# Mutating a minibinder against steroid delta-isomerase

The target was steroid delta-isomerase from Bacteroidota.

Target sequence: MRKRLLPIVLLALFGLTKVSAQTSKTPEQLAQAQLDAYNARNIDAFLEPYSDSVEIYMFPGKLMSKGKEAMRKEYGSMFQQVPNLHCTLVNRIVEGNTVIDHESVSGFGPQPLKAIAIYTIQKGKISKVYFIQ

Starting binder sequence: SAEDSLYKFNVMVLSMFVRFLREYGEGFNLAEKREFVEMYRRFARYVEKLLEEAEEGDESEGLQELKEFLESEEFQELEETAEEWEEEIEEAEQ

A model of the two together, with the target as the first chain:
């Protein structure tokens, strides 16, 4: 009697169960993760929530930088040069794939810098940031 | 309260849309108008849901400020301009 050597059991074991075990971060979780990393001045953790092709704008449409490598240079330098850098989250709005953070950033001088950051999430990563000052 | 602070932040965000419209709107090209309107409409939907969820009899100062802002001339100008730009964008893309 020939036994089937076809490992049908092996195929069933490699189904899409991996997707369910890997929780996708919500837009708010992605925004919070980069904020936490910013306050730790941890450049690798800071960049992880971002898309490789992320675009950063001054609202409504002035492109300021594009891609993680530009962000690594700019934020990496700031993290090294501003030892008391701290971003306080004053308030947050979450709507669908958009997060709007009211920020107060200290470490640059005697007065904190106030800003609004708008994060747009696509495909589980932050794809665009708009700053309003 | 946390709810009161959130309502006031919504007024702040709406006010910033009005400010940018008044200061820079005449200089916006079509792409800038599209970005402005898309963001405004996402935020406007959030405000609508926030007001729908507001409890009857909520007496918070922030909720009153938000409702008053939505009746203001500045806000009506913002809404009218967004509608005009939506038509302009649609015509350009036909």
């Amino acid at each position: 009697m020939r036994k089937r050597l076809l490992p049908i059991v092996l195929l069933a074991l490699f189904g899409l169960t991996k997707v369910s075990a890997q929780t996708s971060k919500t837009p708010e979780q992605l925004a919070q993760a980069q904020l936490d990393a910013y306050n730790a001045r941890n450049i690798d953790a800071f960049l992880e929530p971002y898309s490789d092709s992320v675009e950063i704008y001054m609202f409504p449409g002035k492109l300021m930088s594009k891609g993680k490598e530009a962000m690594r240079k700019e934020y990496g330098s700031m993290f090294q040069q501003v030892p008391n850098l701290h971003c306080t989250l004053v308030n947050r709005i979450v709507e669908g794939n958009t997060v709007i953070d009211h920020e107060s950033v200290s470490g640059f001088g005697p007065q904190p810098l106030k800003a609004i950051a708008i994060y747009t999430i696509q495909k589980g990563k932050i794809s665009k940031v708009y700053f309003i000052q | 309260s946390a709810e009161d602070s959130l309502y006031k932040f919504n007024v702040m965000v709406l006010s910033m849309f009005v400010r940018f419209l008044r200061e820079y709107g005449e200089g916006f090209n079509l792409a800038e108008k599209r970005e402005f309107v898309e963001m405004y409409r996402r935020f406007a939907r959030y405000v609508e849901k926030l007001l729908e969820e507001a409890e009857e009899g909520d007496e918070s100062e922030g909720l009153q400020e938000l409702k008053e802002f939505l009746e203001s001339e500045e806000f009506q100008e913002l809404e009218e301009t967004a509608e005009e730009w939506e038509e302009e964008i649609e015509e350009a893309e036909q």

Nothing here was measured at the bench: all structures and effects on binding are computational predictions.

## M12Q

In the starting sequence, which served as the first working design, M12 on helix 1 rested against the target's H102. With M12Q, the modelled complex seemed more loosely bound. The variant could not be placed reliably, so its contacts were unknown, but a polar amide may cover the histidine ring less well than methionine does. M12 was kept.

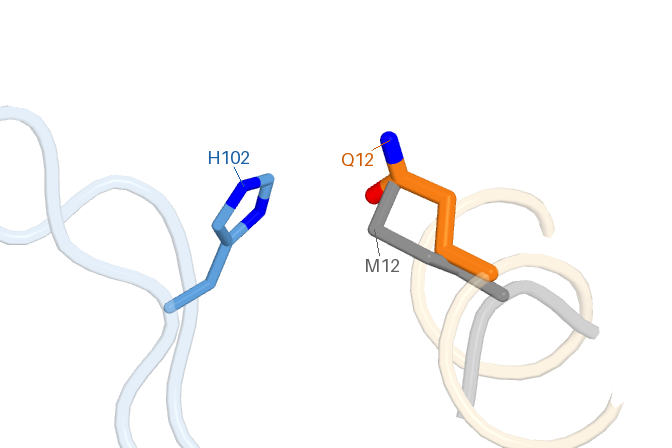
M12Q beside the target's H102, with the old side chain in gray, the new one in orange and the target residue in blue. The close-ups each come from a single predicted structure, whose polar contacts are dashed; only those that persist from model to model count as bonds in the text.

## F20V

The binder's F20, further along helix 1, touched the target's F59 and I132. The prediction for F20V was a probable large improvement. Valine kept the F59 contact and gave up I132, while the binder's R42 gained a hydrogen bond to the target's T98. A smaller hydrophobic group may have let the helices settle more closely. F20V entered the working design.

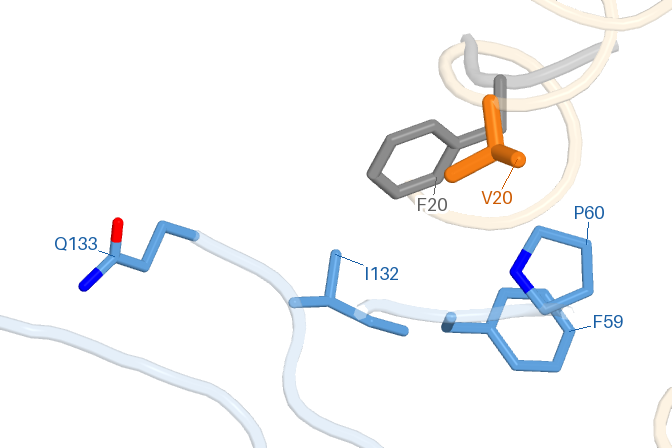
F20V with the target's F59, P60, I132 and Q133.

## F9V

The binder's F9 spread from helix 1 across the target's strands, meeting N91, R92, I93, I100, H102 and I116. Under F9V, the interface was predicted to become much weaker. No dependable pose emerged, and F9 stayed. Valine was probably too small to cover this broad patch.

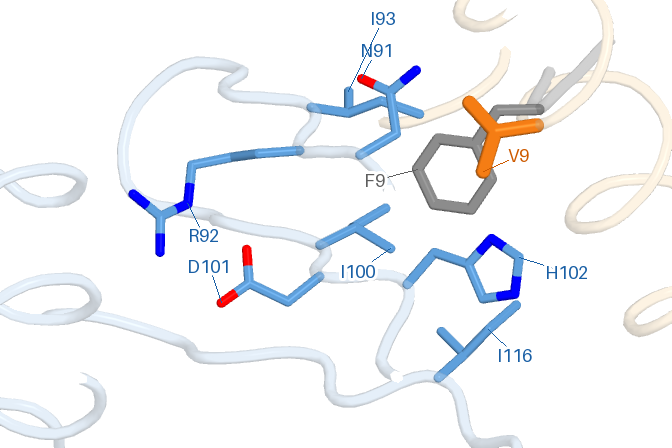
F9V among the target's N91, R92, I93, I100, H102 and I116.

## L6K/R19A/Y46K

On helix 1, L6 grazed the target's N91, R92 and I93, and R19 hydrogen-bonded to the backbone of its Q133. On helix 2, Y46 lay against the target's I93 and E95. With L6K/R19A/Y46K, predicted binding went down sharply, and the variant was dropped.

K6 and A19 made no lasting contacts, K46 reached only I93, and the binder's S5, F9 and M12 each lost some contact. A charge beside hydrophobic I93 may have hurt, though its effect was not isolated.

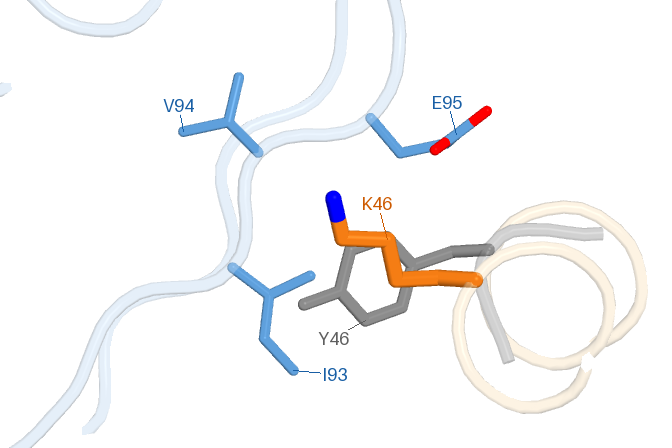
Y46K near the target's I93, V94 and E95.

## E26P

E26, at the end of the binder's helix 1, had no regular partner on the target. Relative to the working design, E26P did not appreciably alter the computed association. Proline also stayed clear of the target, and was perhaps tolerated because the helix was already ending. It was not adopted.

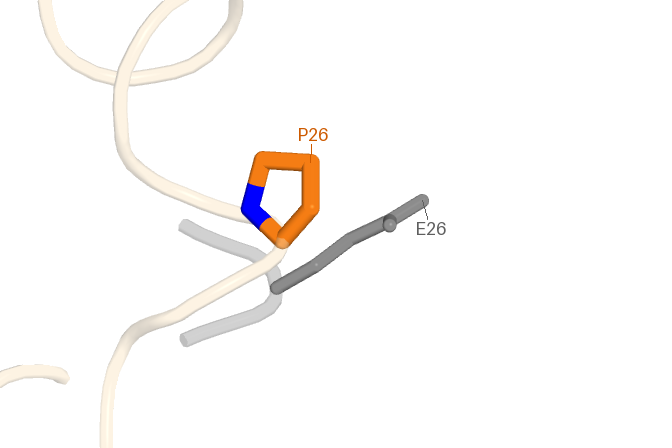
E26P, with no target residue near enough to be drawn.

## M39L

M39 reached from helix 2 to the target's F59, I118 and Y130. With M39L, the predicted complex seemed less tightly bound, so methionine remained.

Of those partners, leucine retained only Y130. The binder's F36 lost the target's P60, although its V20 and Y24 picked up that proline and its E35 leaned on Y130. Since leucine is also hydrophobic, its shape was the likelier problem.

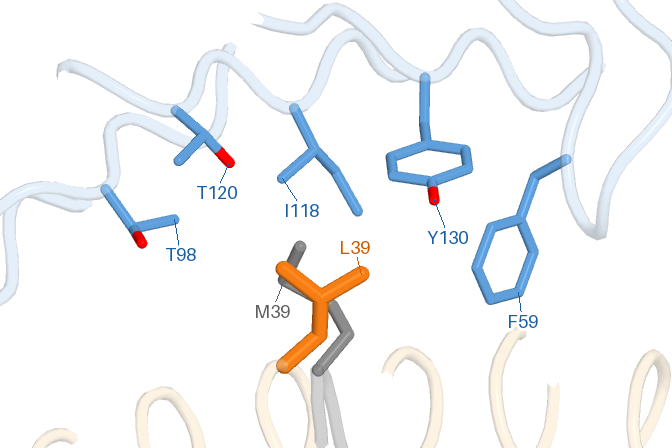
M39L facing the target's F59, I118 and Y130.

## F17I/R42L/F43Y

The binder's F17, on helix 1, touched the target's F59. On helix 2, R42 lay against and hydrogen-bonded to the target's T98, and F43 covered its I93 and I100. F17I/R42L/F43Y was modelled as a probable large impairment and was discarded. Its pose was uncertain, so no single cause stood out, although leucine cannot supply arginine's side-chain hydrogen bond.

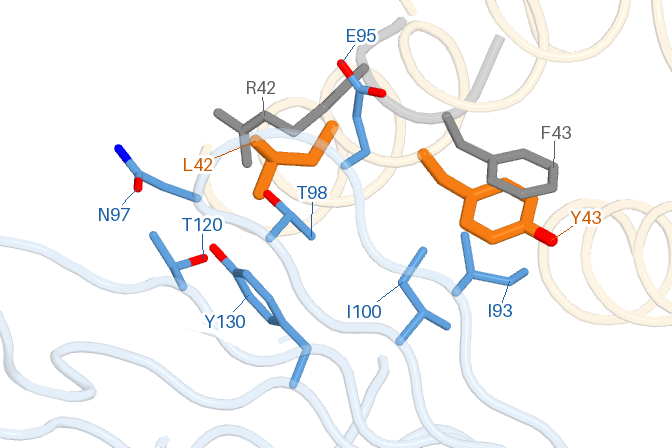
R42L and F43Y with the target's I93, E95, T98 and I100.

## L6F/F36W/F43Y

The binder's L6 skimmed the target's N91 to I93. From helix 2, F36 met the target's F59 and P60, and F43 its I93 and I100. Under L6F/F36W/F43Y, the computed interface became far weaker, and the variant was set aside.

F6 reached I93, and W36 and Y43 kept the old partners. However, the binder's R42 no longer lay against the target's T98, and its K49 lost a salt bridge to the target's E95. The added bulk may have displaced helix 2.

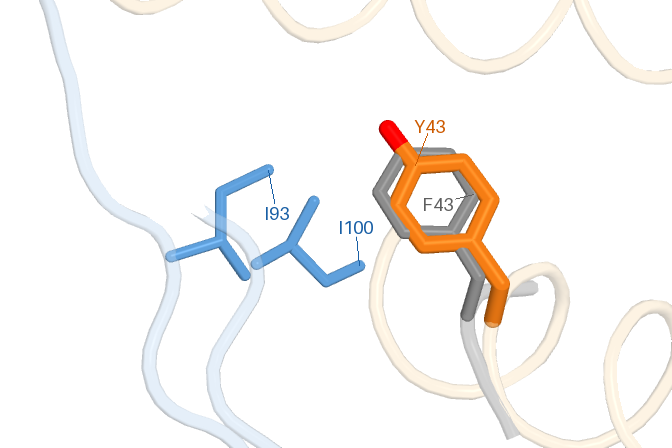
F43Y over the target's I93 and I100.

## F17P/F28E/F43N

The binder's F17, loop residue F28 and F43 contacted the target at F59, at P60, and at I93 and I100, respectively. Predicted binding fell steeply with F17P/F28E/F43N, which gave no trustworthy pose and was rejected. Proline probably distorted helix 1, while the polar replacements were likely poor partners for hydrophobic surfaces.

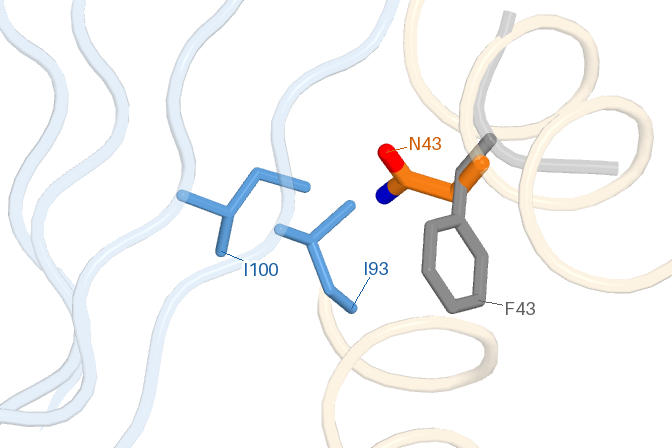
F43N by the target's I93 and I100, with the variant laid onto the working design's pose.

## V20N/L21N/M39S

The binder's V20 touched the target's F59, while its neighbor L21 had no stable contact. The binder's M39 met the target's F59, I118 and Y130. Relative to the working design, V20N/L21N/M39S greatly weakened the predicted association and was not kept. Its placement was unresolved, but small polar groups plausibly stripped the hydrophobic cover from F59.

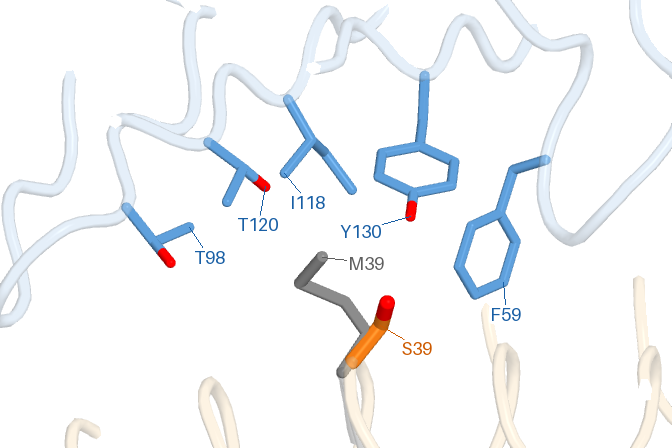
M39S near the target's F59, I118 and Y130, with the variant superimposed on the working design's pose.

## M16V

M16 on helix 1 sat against the target's I116 and I132. With M16V, the modelled complex seemed about as tightly bound. Valine reached both isoleucines, which apparently sufficed, even though the binder's F9 lost the target's I100 and I116, and the binder's F43 also lost I100. The working design retained M16.

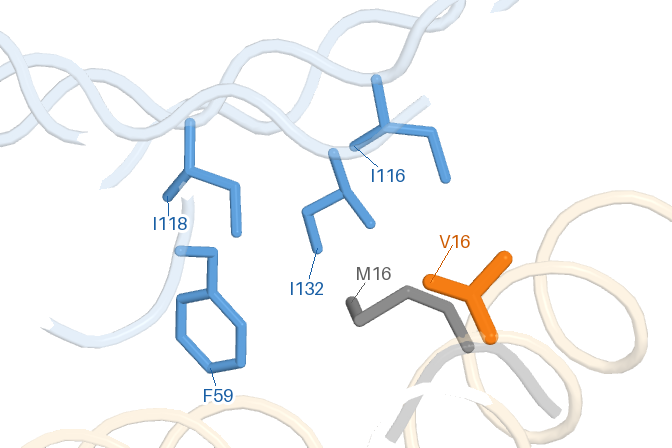
M16V with the target's F59, I116, I118 and I132.

## F17E

The binder's F17 leaned on the target's F59. The forecast for F17E was a probable severe impairment, and phenylalanine stayed. Glutamate found no steady partner, while the binder's R42 stopped resting on the target's T98 and gained a hydrogen bond to its N97. This single mutation suggested that F59 needed a nonpolar neighbor here.

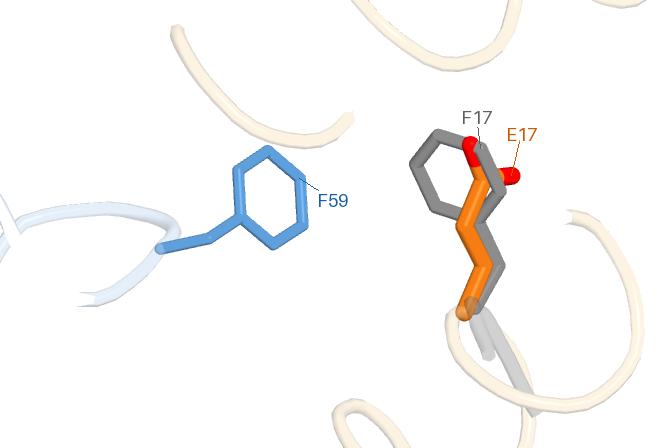
F17E next to the target's F59.

## F17M/F28Y/K49L

The binder's F17 and F28 met the target's F59 and P60, respectively, and K49 on helix 2 formed a salt bridge with the target's E95. Under F17M/F28Y/K49L, the interface was expected to become much weaker, so none was carried forward.

M17 and Y28 preserved their contacts and the binder's M16 gained the target's Q133, but L49 let go of E95. Either the missing charge pair or a poorer fit around F59 and P60 could have been responsible.

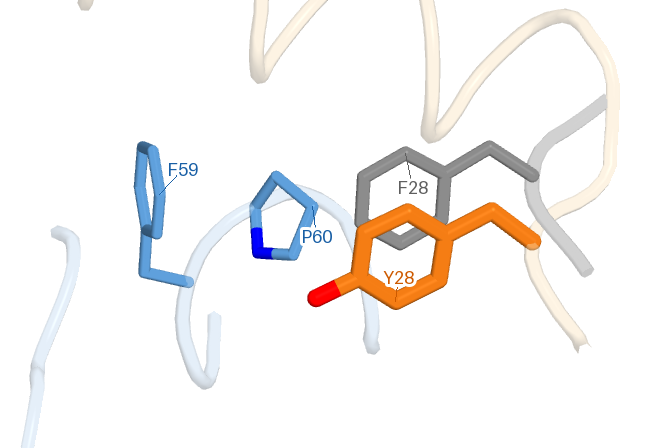
F28Y beside the target's F59 and P60.

## M16I/V20S/E32Y

On helix 1, M16 touched the target's I116 and I132, and V20 its F59. On helix 2, E32 just brushed the target's P60 and G61. Computed binding dropped a long way with M16I/V20S/E32Y, and the variant was abandoned without a reliable pose. Since position 16 had tolerated valine, polar S20 or bulky Y32 seemed likelier causes than I16.

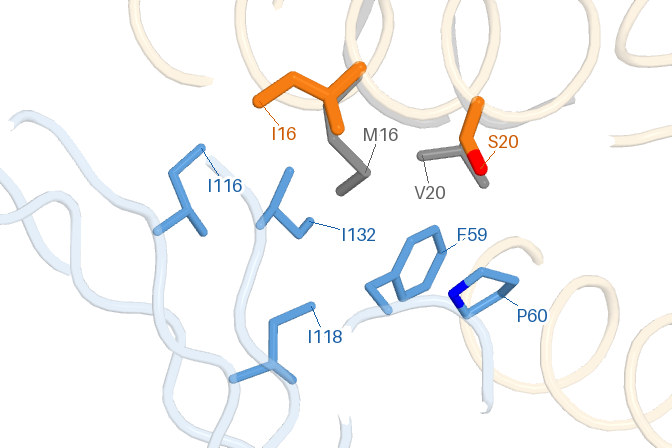
M16I and V20S with the target's F59, P60, I116, I118 and I132.

## E38R/M39I/Y46F

On helix 2, E38 had no persistent contact, M39 met the target's F59, I118 and Y130, and Y46 met its I93 and E95. Relative to the working design, E38R/M39I/Y46F strengthened the predicted association, and all three mutations were adopted.

R38 hydrogen-bonded to the target's T120 and Y130, despite the like charge of its K128 nearby. I39 kept all of methionine's partners, which leucine had not, and F46 kept tyrosine's. The binder's R42, R45 and K49 settled against E95, although R42 lost its hydrogen bond to the target's T98. Both the new hydrogen bonds and a closer fit may have helped, but no mutation could be credited alone.

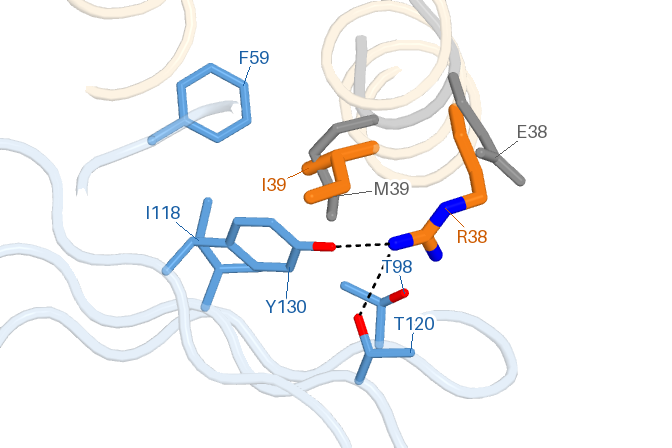
M39I and E38R with the target's F59, I118, T120 and Y130.

## Q64K

Q64, on the binder's helix 3, did not engage the target. With Q64K, the modelled complex seemed roughly as tight as before. Lysine made no contact either, which probably explained the result, and it was not retained.

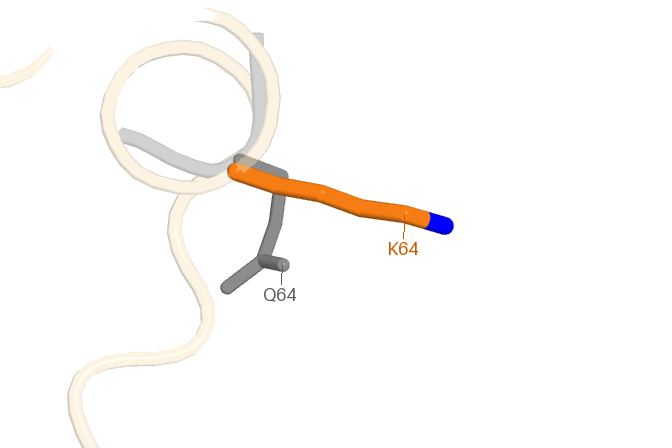
Q64K, with no target residue within drawing distance.

## S5T/E32N/F46K

S5 on helix 1 made a backbone hydrogen bond with the target's N91. On helix 2, E32 grazed the target's P60 and G61, and F46 covered its I93 and E95. S5T/E32N/F46K was predicted to be a probable major impairment and was discarded.

T5 only skimmed N91, while N32 remained peripheral. K46 still reached I93 and E95, but the binder's R45 and K49 no longer rested on E95, and its F9 lost the target's I100. The lost hydrogen bond and the charge at position 46 were both plausible causes.

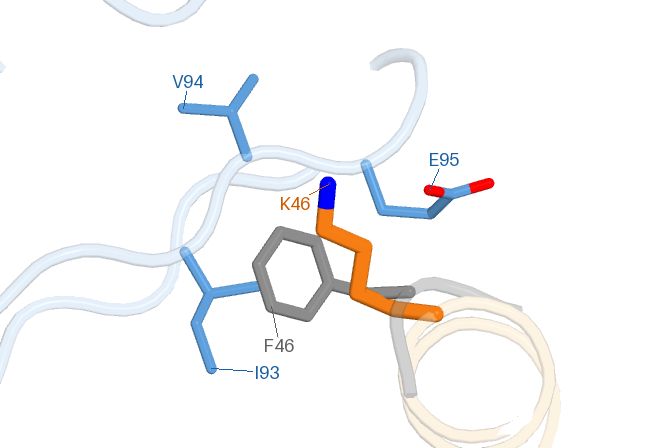
F46K against the target's I93, V94 and E95.

## R38W/R42N/F46V

Along helix 2, R38 hydrogen-bonded to the target's T120 and Y130, R42 stretched over its E95, G96 and T98, and F46 met its I93 and E95. Under R38W/R42N/F46V, the modelled interface became far weaker, and the working design stood.

W38 touched T120 without the hydrogen bonds, N42 hardly reached the target, and V46 kept its partners. The binder's R45 gained a salt bridge to E95, but its S5, F9 and K49 lost contacts. The long, polar arginines were probably hard to replace, though the smaller V46 may also have mattered.

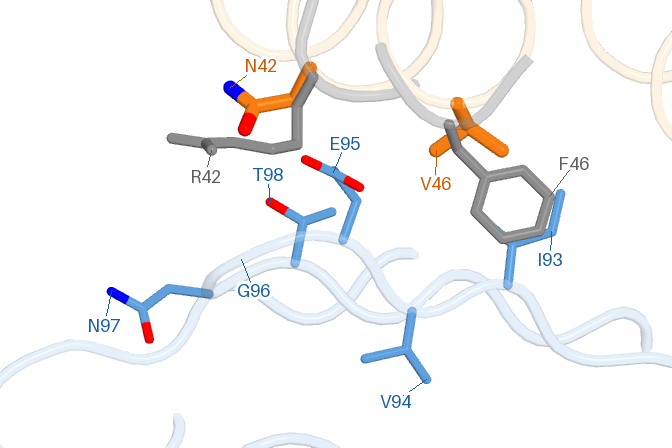
F46V and R42N along the target's I93 to T98.

## M16F/F36L/F43V

The binder's M16 contacted the target's I116 and I132. On helix 2, F36 met the target's F59 and P60, and F43 its I93 and I100. With M16F/F36L/F43V, predicted binding more or less stayed put, and the variant was not taken up.

F16 kept only I132, L36 kept only F59, and V43 scarcely reached I100. The binder's F9 lost the target's R92, and its R19 lost the bond to Q133. In possible compensation, the binder's S5, N10 and E35 gained contacts with the target's N91, I93 and Y130, respectively, and its R38 no longer sat near the target's K128.

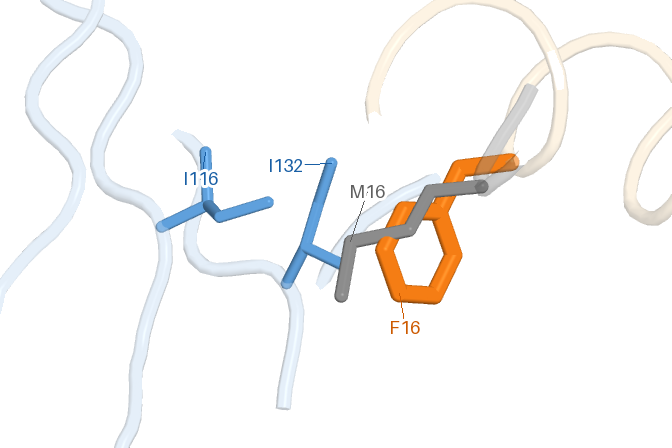
M16F beside the target's I116 and I132.

## The final design

The best design carried F20V/E38R/M39I/Y46F. It was predicted to bind far better than the starting binder, with a confidently modelled interface.

Final binder sequence: SAEDSLYKFNVMVLSMFVRVLREYGEGFNLAEKREFVRIYRRFARFVEKLLEEAEEGDESEGLQELKEFLESEEFQELEETAEEWEEEIEEAEQ

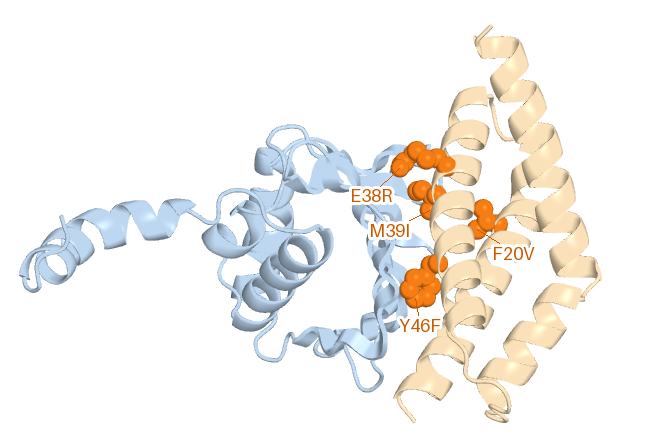
The whole final complex, with the target in pale blue, the binder in pale orange and the side chains of F20V/E38R/M39I/Y46F as orange spheres.

## What this target wants from a binder

The predictions favored hydrophobic cover over the target's strands and its F59–P60 loop. The clearest anchors were on the binder's helix 1: a large aromatic ring at 9, methionine at 12 and phenylalanine at 17. Shape mattered around the target's F59, where valine did much better than phenylalanine at binder position 20, and methionine or isoleucine at 39 kept contacts that leucine lost. Position 16 accepted hydrophobic residues of different sizes, and smaller ones at 36 and 43 were tolerated in one combination.

On helix 2, the predictions favored phenylalanine at 46 over the target's I93, arginine at 38 near its T120 and Y130, and long basic side chains at 42 and 49 around its E95. These preferences were less certain because they came from combined mutations.

The predictions argued against shrinking the binder's F9, making position 12 polar or putting a negative charge at 17. More tentatively, they disfavored polar residues at 20 and 39, lysine at 46 and added bulk at 6, 36 and 43 together. Mutations away from the interface, at 26 and 64, offered no predicted gain.